The target is a bacterial polymerase beta nucleotidyltransferase domain-containing protein.

Target sequence: MIRRYQGKLSKILKENRVVLVYLFGSEARGASHKESDVDIGVLFTKKVNPKDYLKLEGKLISFFSEIYPKKEINIVNLNISSPLLKQVAILEGKILYQKSDLIRILFQIQTLHKYEDYLHLSNIYNQFLDLKLKTL

Starting minibinder sequence: SDEMRDELISILQNAKSKEEAKAAFLRVVKKENKKQGIGEPSPYQQEAIKLVTVVFGSIYELVQKEIAAAQ

Computed backbone of the complex, before any changes:
């Protein structure tokens, strides 16, 4: 279903300055029911004024309601969501759109900051960051 | 440590799939925790390990694309 909309999806996401989209929640886990919600995590470019988020989210609700006509669409703004919700999207979600691999990886690394105290103490984070810089 | 870094670089270059790379990365993490005398990871630590493993898998994919593009 989503593949039929891929061209229109890319256009609408670019027009609304969206750089990353996750499908998550019950739909992503394949546990959806007839009345299940569809959780769509969206990341806007940093250039979007936060005052415009609700307007942009409303346009996205309309579009995704076309793709999932019998489902309730919940747009989760990943720019302002909790670290826990970002983590759920990353661990359990499916990528519907990304502007680039780098944007996705940077979002994932940003979410790792929740665990910085553990990762620094175990030296994992420092090794991982050093590795990223050397290999990219 | 330079040893751990070199091992991770080898995984990124030589693993045959993202799932193999992630499994190898997880083994390296477990080995380091054992060296430090750390017992079973807490729920907090388990979640951190899951997330960093996903990031490593994403980096593996990017490294493999760069290798393919260089050929």
């Amino acid at each position: 279903m989503i593949r039929r909309y891929q061209g229109k999806l890319s256009k609408i996401l670019k027009e609304n300055r969206v750089v990353l989209v996750y499908l998550f929640g019950s739909e992503a886990r394949g546990a959806s029911h007839k009345e299940s919600d569809v959780d769509i995590g969206v990341l806007f470019t940093k250039k979007v004024n936060p005052k415009d988020y609700l307007k942009l989210e409303g346009k996205l609700i309309s579009f995704f309601s076309e793709i999932y006509p019998k489902k309730e669409i919940n747009i989760v703004n990943l720019n302002i969501s909790s670290p826990l919700l970002k983590q759920v999207a990353i661990l359990e979600g499916k990528i519907l759109y990304q502007k680039s691999d780098l944007i996705r990886i940077l979002f994932q690394i940003q979410t790792l900051h929740k665990y910085e105290d553990y990762l620094h103490l175990s030296n994992i984070y420092n090794q991982f960051l050093d590795l990223k810089l050397k290999t990219l | 440590s330079d040893e751990m870094r070199d091992e991770l670089i080898s995984i990124l270059q030589n693993a045959k799939s993202k799932e193999e790379a992630k499994a190898a990365f997880l083994r390296v993490v477990k080995k380091e925790n054992k060296k430090q005398g750390i017992g079973e990871p807490s729920p907090y630590q388990q979640e951190a390990i899951k997330l960093v493993t996903v990031v490593f898998g994403s980096i593996y994919e990017l490294v493999q694309k760069e290798i393919a593009a260089a050929q």

Every structure and binding change here is a computer prediction, and none is an experimental observation.

## Round 1: positions 5, 12, 48 and 58

What happens when the binder takes R to I at position 5, L to F at 12, A to S at 48 and S to G at 58? Predicted affinity falls sharply, so the starting sequence remains the working design.

The variant has no reliable placement on the target. Beforehand, the two helix 1 positions contribute little, while in helix 3, A48 rests against target Y115 and Y118, and S58 hydrogen-bonds to target R104 and Q108. Glycine cannot make those side-chain bonds and tends to loosen helices, though any of the four edits could be responsible.

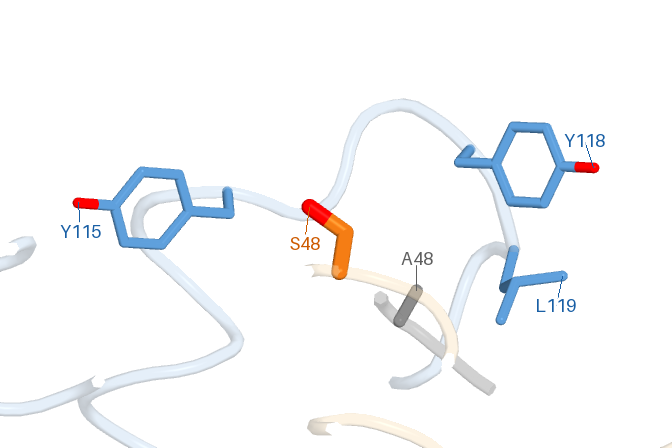
A to S at position 48 beside target Y115, Y118 and L119, with the old side chain gray, the new one orange and target residues blue. These views use one predicted model apiece and draw its polar contacts as dashes; the text follows the consensus of the predictions, so the two can differ.

## Round 2: positions 50, 58, 59 and 61

How does helix 3 respond to K to S at position 50, S to L at 58, I to V at 59 and E to D at 61? The set is predicted to destabilize the complex severely and is dropped.

All four original residues meet the target: K50 at L91, S58 at R104, I105 and Q108, I59 at F128, and E61 through a salt bridge to R104. Shortening three side chains and removing a hydroxyl may cost too much at once, and no dependable bound structure emerges.

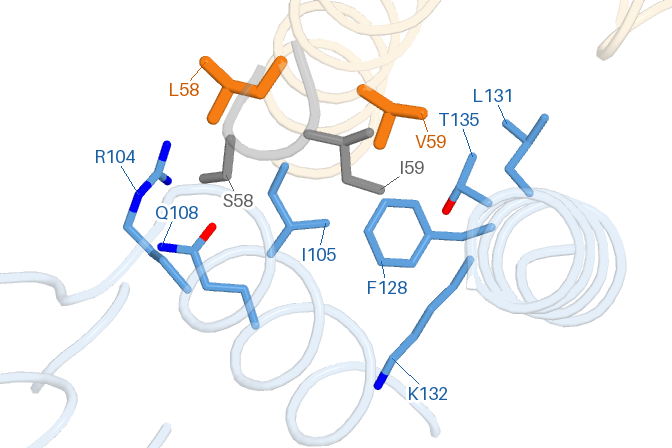
I to V at position 59 and S to L at 58, with target R104, I105, Q108 and F128.

## Round 3: positions 4, 13, 32 and 57

What follows from M to E at position 4, Q to E at 13, E to H at 32 and G to L at 57? Predicted affinity rises, and all four edits enter the working design.

None of the old residues touches the target consistently. Now E4, in helix 1, hydrogen-bonds to target H120 and contacts L121. H32, in helix 2, bonds to the backbone of target D117 and lies against Y118 and H120. Binder E13 and L57 make no lasting contact, and a few contacts disappear, including the salt bridge from binder E61 to target R104. The added grip from helices 1 and 2 plausibly explains the gain, but no single edit can claim it.

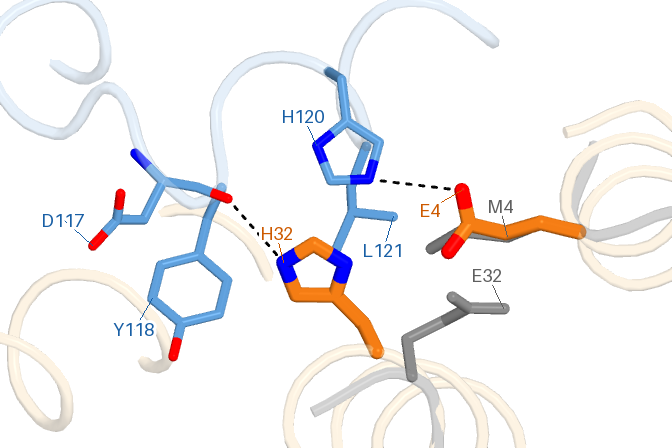
E to H at position 32 and M to E at 4 near target D117, Y118, H120 and L121, with the old binder laid onto the new pose.

## Round 4: position 44

What does Y to R at position 44 do? Predicted affinity decreases steeply, and Y44 stays.

This helix 3 tyrosine hydrogen-bonds to the backbone of target K114 and leans on target Y115. With arginine, the binder cannot be placed convincingly. Arginine can donate hydrogen bonds, so the missing aromatic ring is a likely cause.

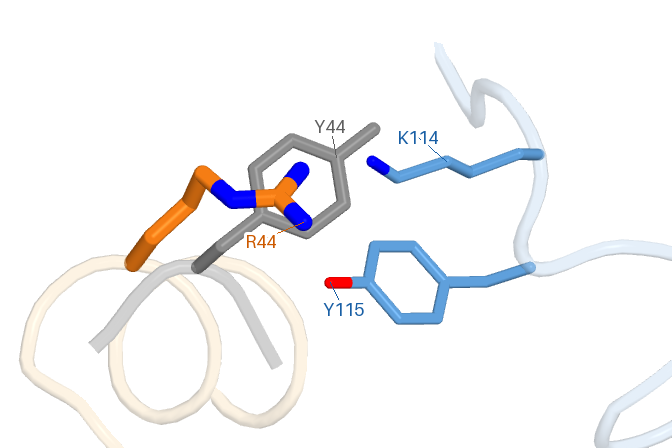
Y to R at position 44, with target K114 and Y115.

## Round 5: position 44 again

And Y to E at position 44? This edit is predicted to destabilize the complex greatly and is discarded.

Glutamate only grazes target K114 and Y115. The binder also loses its hydrogen bonds to target Q87, D117 and H120, despite new contacts with L119. Since both charges fare badly, the site seems to favor tyrosine's pairing of ring and hydroxyl.

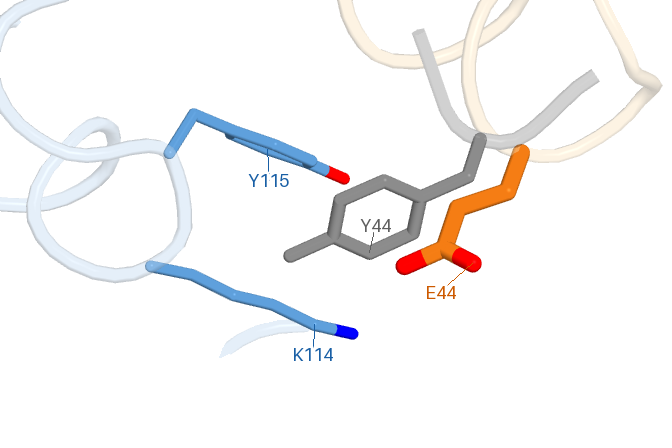
Y to E at position 44, with target K114 and Y115.

## Round 6: positions 4, 24, 32 and 51

What comes of E to M at position 4, A to G at 24, H to E at 32 and L to I at 51? Predicted affinity drops a long way, and the working design stands.

Binder M4 and E32 still touch the target, but their predecessors' hydrogen bonds to H120 and D117 are gone. Position 24 stays off the interface. In helix 3, L51 sits among target I90, T111, L112 and Y115, whereas I51 gives up I90 and T111 for Q87 and L91. Lost bonds and shifted packing may both contribute.

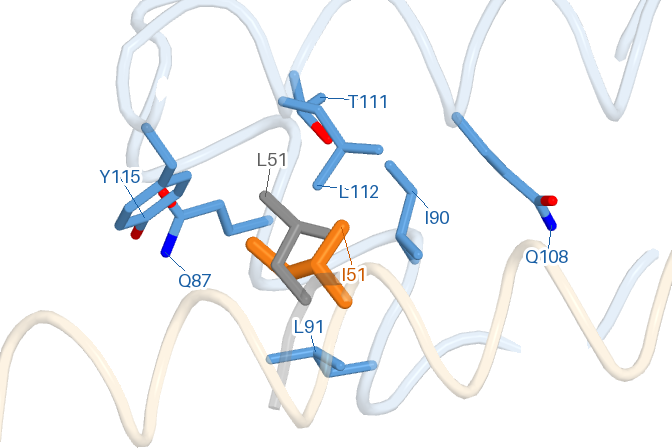
L to I at position 51, with target Q87, I90, L91, T111, L112 and Y115.

## Round 7: positions 48, 51, 54 and 63

What about A to V at position 48, L to I at 51, V to N at 54 and V to A at 63? A large decrease in predicted affinity rules the set out.

Each edit alters a nonpolar contact of helix 3, and the resulting pose is uncertain. Asparagine brings a polar group to where binder V54 meets target I90, and alanine has less reach than V63 toward target F128. The edits at 48 and 51 add branching next to the backbone, which helices accommodate less readily. Their separate effects are unknown.

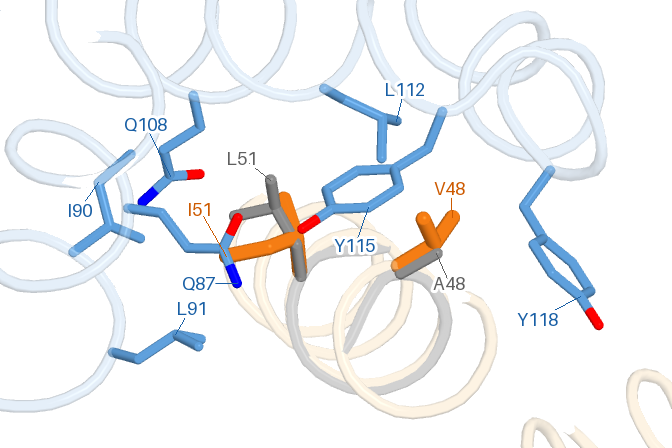
L to I at position 51 and A to V at 48 near target I90, L112, Y115 and Y118, with the variant laid onto the earlier design's pose.

## Round 8: position 25

What is the effect of F to A at position 25? Predicted affinity falls heavily, so F25 is retained.

F25, in helix 2, contacts target L121, and without its ring no credible complex is found. That contact alone seems too little to explain the loss, so the ring may also support the binder's own fold.

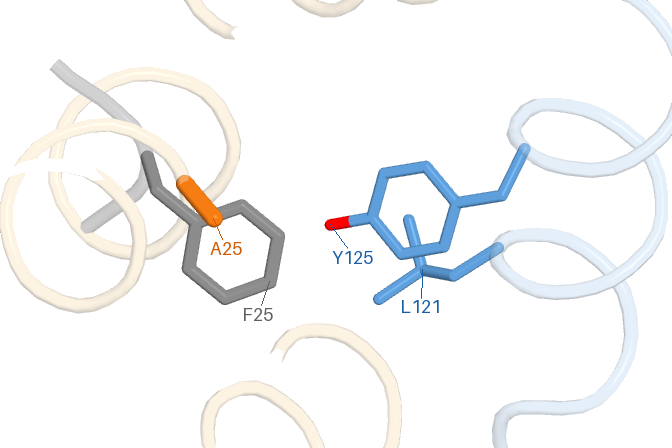
F to A at position 25, with target L121 and Y125.

## Round 9: positions 5, 47, 51 and 58

How does the binder fare with R to L at position 5, E to H at 47, L to V at 51 and S to Q at 58? Together they are predicted to destabilize the complex strongly, and none is kept.

The originals supply R5's contact with target Q127, E47's hydrogen bond to target Q87, L51's nonpolar packing and S58's bonds to target R104 and Q108. The variant's position is too uncertain to show which loss matters.

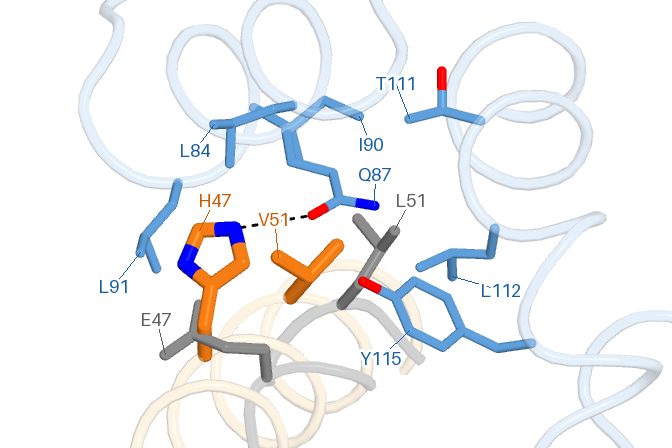
L to V at position 51 and E to H at 47, with target Q87, I90, T111, L112 and Y115.

## Round 10: position 51

What does L to V at position 51 do alone? Predicted affinity plunges, and leucine stays.

Again the binder finds no trustworthy placement. Valine is shorter and branches earlier, so it probably cannot fill the space among target I90, T111, L112 and Y115. This edit could suffice to explain round 9, and the isoleucine variants are also consistent with a preference for leucine's shape.

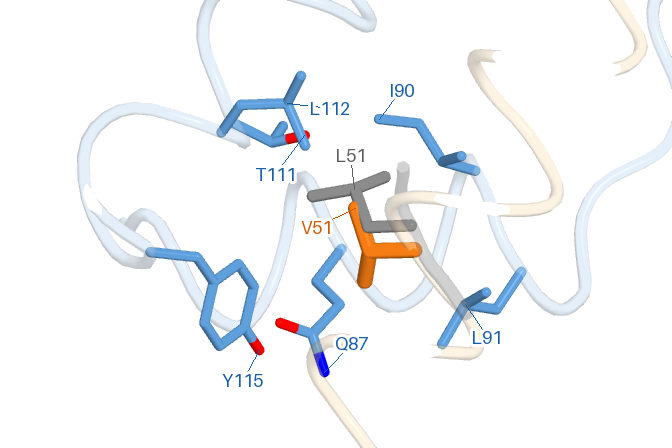
L to V at position 51, with target I90, T111, L112 and Y115.

## Round 11: positions 25, 52, 65 and 66

What results from F to M at position 25, V to L at 52, K to R at 65 and E to Q at 66? Predicted affinity decreases drastically, and the set is rejected.

In the working design, F25 touches target L121 and V52 touches target L112 and Y118. Late in helix 3, K65 and E66 form salt bridges with target D101 and K132. The edits remove a ring and a negative charge among other changes, but with no well-defined complex, the cause stays open.

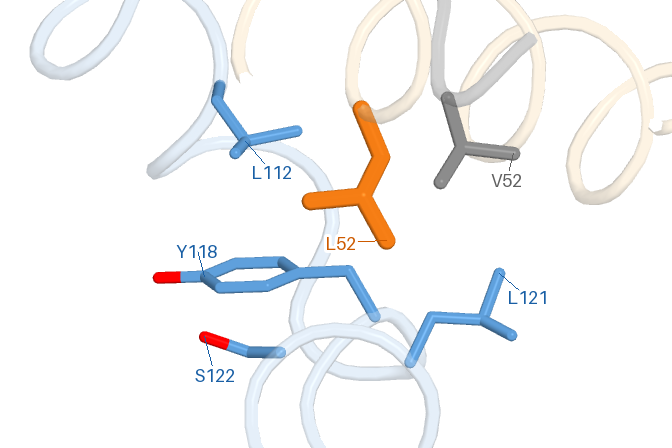
V to L at position 52, with target L112, Y118, L121 and S122.

## Round 12: position 33

How does N to Q at position 33 play out? It is predicted to destabilize the complex, so N33 remains.

This helix 2 asparagine both hydrogen-bonds to target Y118 and rests against it. Glutamine merely brushes Y118, and neighboring binder H32 loses its hold on target D117 and Y118. The extra carbon probably puts the same amide group out of position.

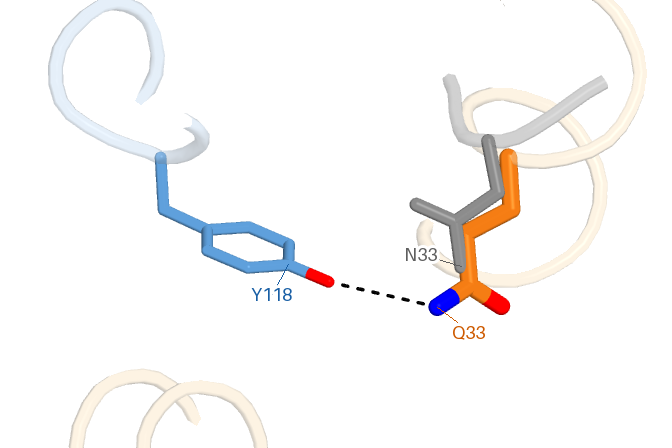
N to Q at position 33, with target Y118.

## Round 13: position 52

What does V to L at position 52 do by itself? Predicted affinity increases, and L52 joins the working design.

Leucine keeps valine's contacts with target L112 and Y118, extends to L121 and Y125, and forms a hydrogen bond to Y125 through its backbone. Binder I59 regains target F128, while E47's side chain loses its bond to target Q87. The longer side chain appears to fill a nonpolar hollow more completely. The loss in round 11 therefore probably stems from the other edits or their combination with this one.

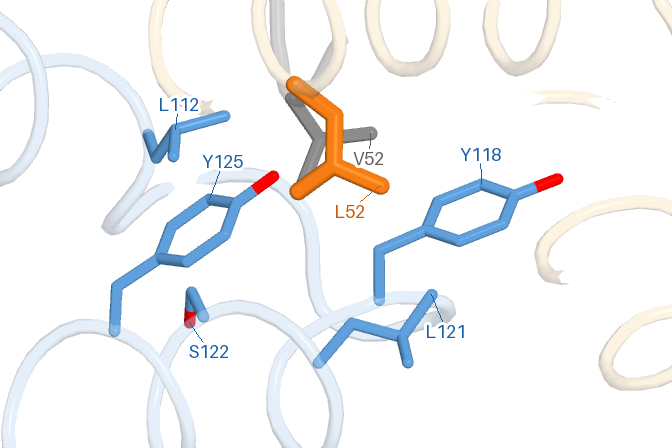
V to L at position 52, with target L112, Y118, L121 and Y125.

## Round 14: positions 32, 47, 50 and 58

What happens with H to E at position 32, E to Q at 47, K to Q at 50 and S to D at 58? Predicted affinity is essentially unchanged, and the working design stays as it is.

Binder D58 makes a salt bridge with target R104 while preserving the bond to Q108. E32 trades a hydrogen bond to target D117 for one to H120. Q47 contacts target Y115 in place of Q87, and Q50 still meets target L91. These polar swaps may each be harmless, or gains may offset losses.

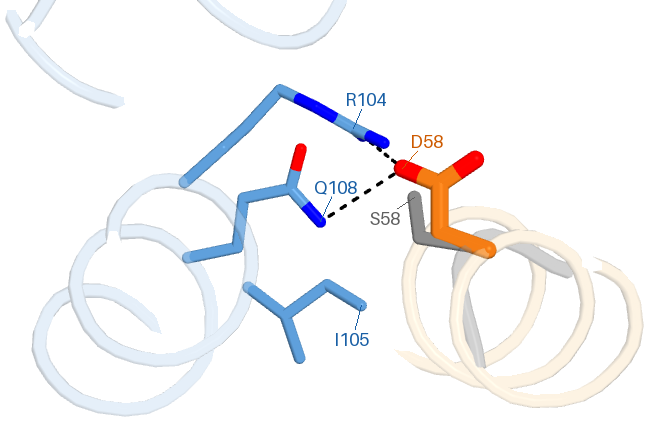
S to D at position 58, with target R104, I105 and Q108.

## Round 15: position 47

What does E to T at position 47 bring? Predicted affinity falls, and the edit is set aside.

Binder E47 now bonds to target Q87 through its backbone. Threonine touches target Q87 and Y115 without that bond, and the distant salt bridge from binder E66 to target K132 disappears. A shorter side chain may seat helix 3 a little differently.

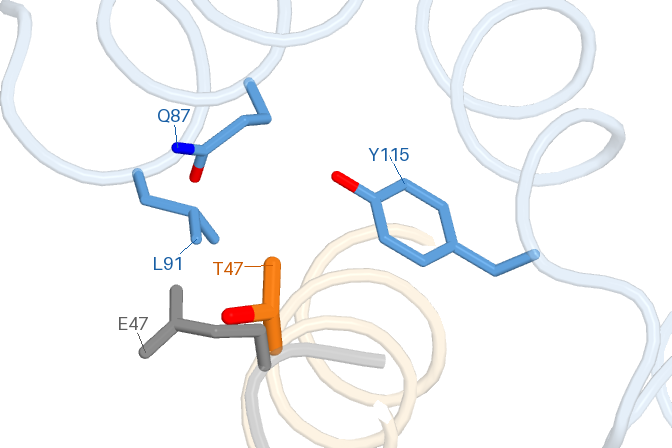
E to T at position 47, with target Q87, L91 and Y115.

## Round 16: positions 44, 52, 58 and 62

What is the result of Y to E at position 44, L to I at 52, S to D at 58 and L to Y at 62? The combination is predicted to destabilize the complex substantially and goes no further.

Binder E44 hardly reaches target Y115, and I52 loses target L121 and Y125. Binder D58 again pairs with target R104, and Y62 adds target L102 to the existing I105 contact. Given round 5, E44 is the leading suspect, and poorer filling at 52 may add to the cost.

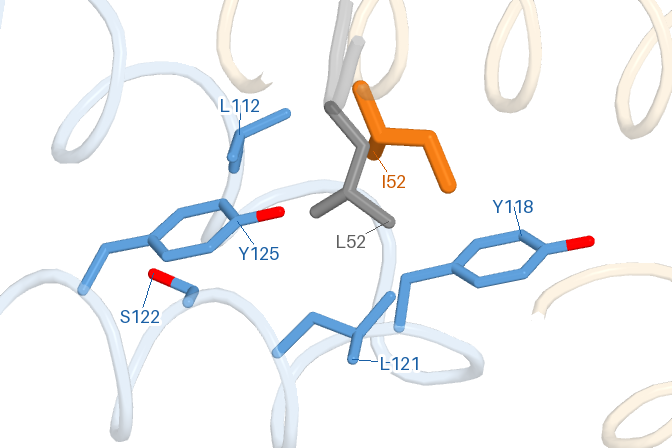
L to I at position 52, with target L112, Y118, L121 and Y125.

## Round 17: positions 48, 49, 52 and 66

What about A to R at position 48, I to T at 49, L to M at 52 and E to N at 66? Predicted affinity holds about level, and the edits are not adopted.

Binder R48 still lies against target Y115 and Y118, so this site can accept a long side chain. M52 keeps target L112, Y118 and L121, exchanging Y125 for L119. Binder T49 loses target Y118, and N66 gives up the salt bridge to target K132. New contacts from binder L8 and F25 to target L119 may compensate.

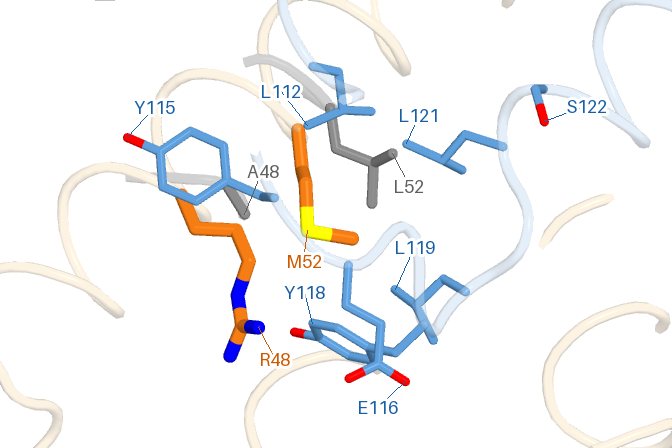
L to M at position 52 and A to R at 48, with target L112, Y115, Y118, L119 and L121.

## Round 18: position 47

What does E to A at position 47 do? Predicted affinity decreases sharply, and E47 is kept.

Alanine only skims target Q87 and Y115, and binder L51 also loses Q87. The contacts do not explain so large an effect, since E47 bonds through its backbone. Side-chain length may matter, as T also lowers predicted affinity while Q appears in a neutral set.

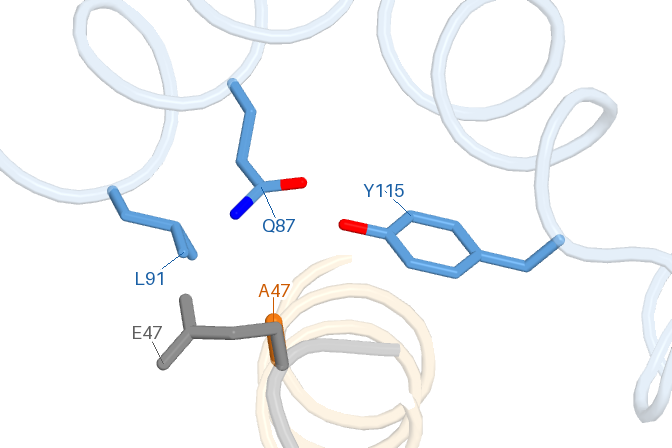
E to A at position 47, with target Q87, L91 and Y115.

## What this target wants

The best design is the one from round 13, with a confidently modelled interface and far higher predicted affinity than the start. It carries M to E at position 4, Q to E at 13, E to H at 32, V to L at 52 and G to L at 57.

Final sequence: SDEERDELISILENAKSKEEAKAAFLRVVKKHNKKQGIGEPSPYQQEAIKLLTVVFLSIYELVQKEIAAAQ

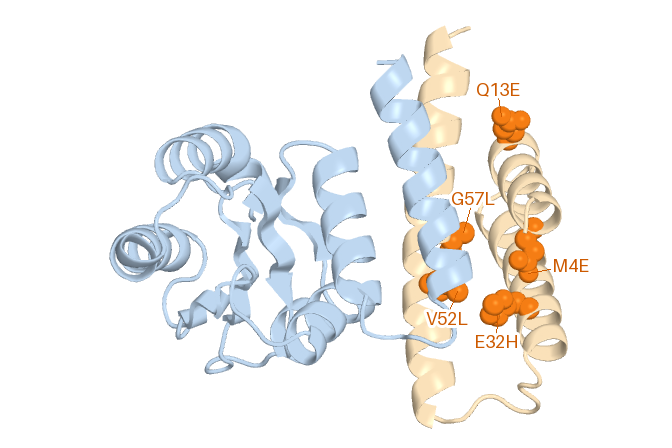
The final complex, with the target pale blue, the binder pale orange and side chains that differ from the start as orange spheres.

The predictions favor a nonpolar center on binder helix 3. Position 51 suits leucine, against target I90, T111 and L112. Position 52 suits a long nonpolar side chain reaching target L121, with leucine favored and methionine tolerated within a set. Binder V55, I59, L62 and V63 continue this surface toward target I105, Y125 and F128.

Around that center, the predictions favor aromatic residues at binder positions 25 and 44, a long polar side chain at 47, and asparagine at 33 beside target Y118. Binder E4 and H32 add hydrogen bonds to target H120 and D117, although their benefit is seen only within a group of edits. A small polar residue at 58, serine or possibly aspartate, suits target R104 and Q108.

The predictions argue against a charge at binder position 44, shortening 25 or 47, lengthening 33, and placing valine or, less certainly, isoleucine at 51 or 52.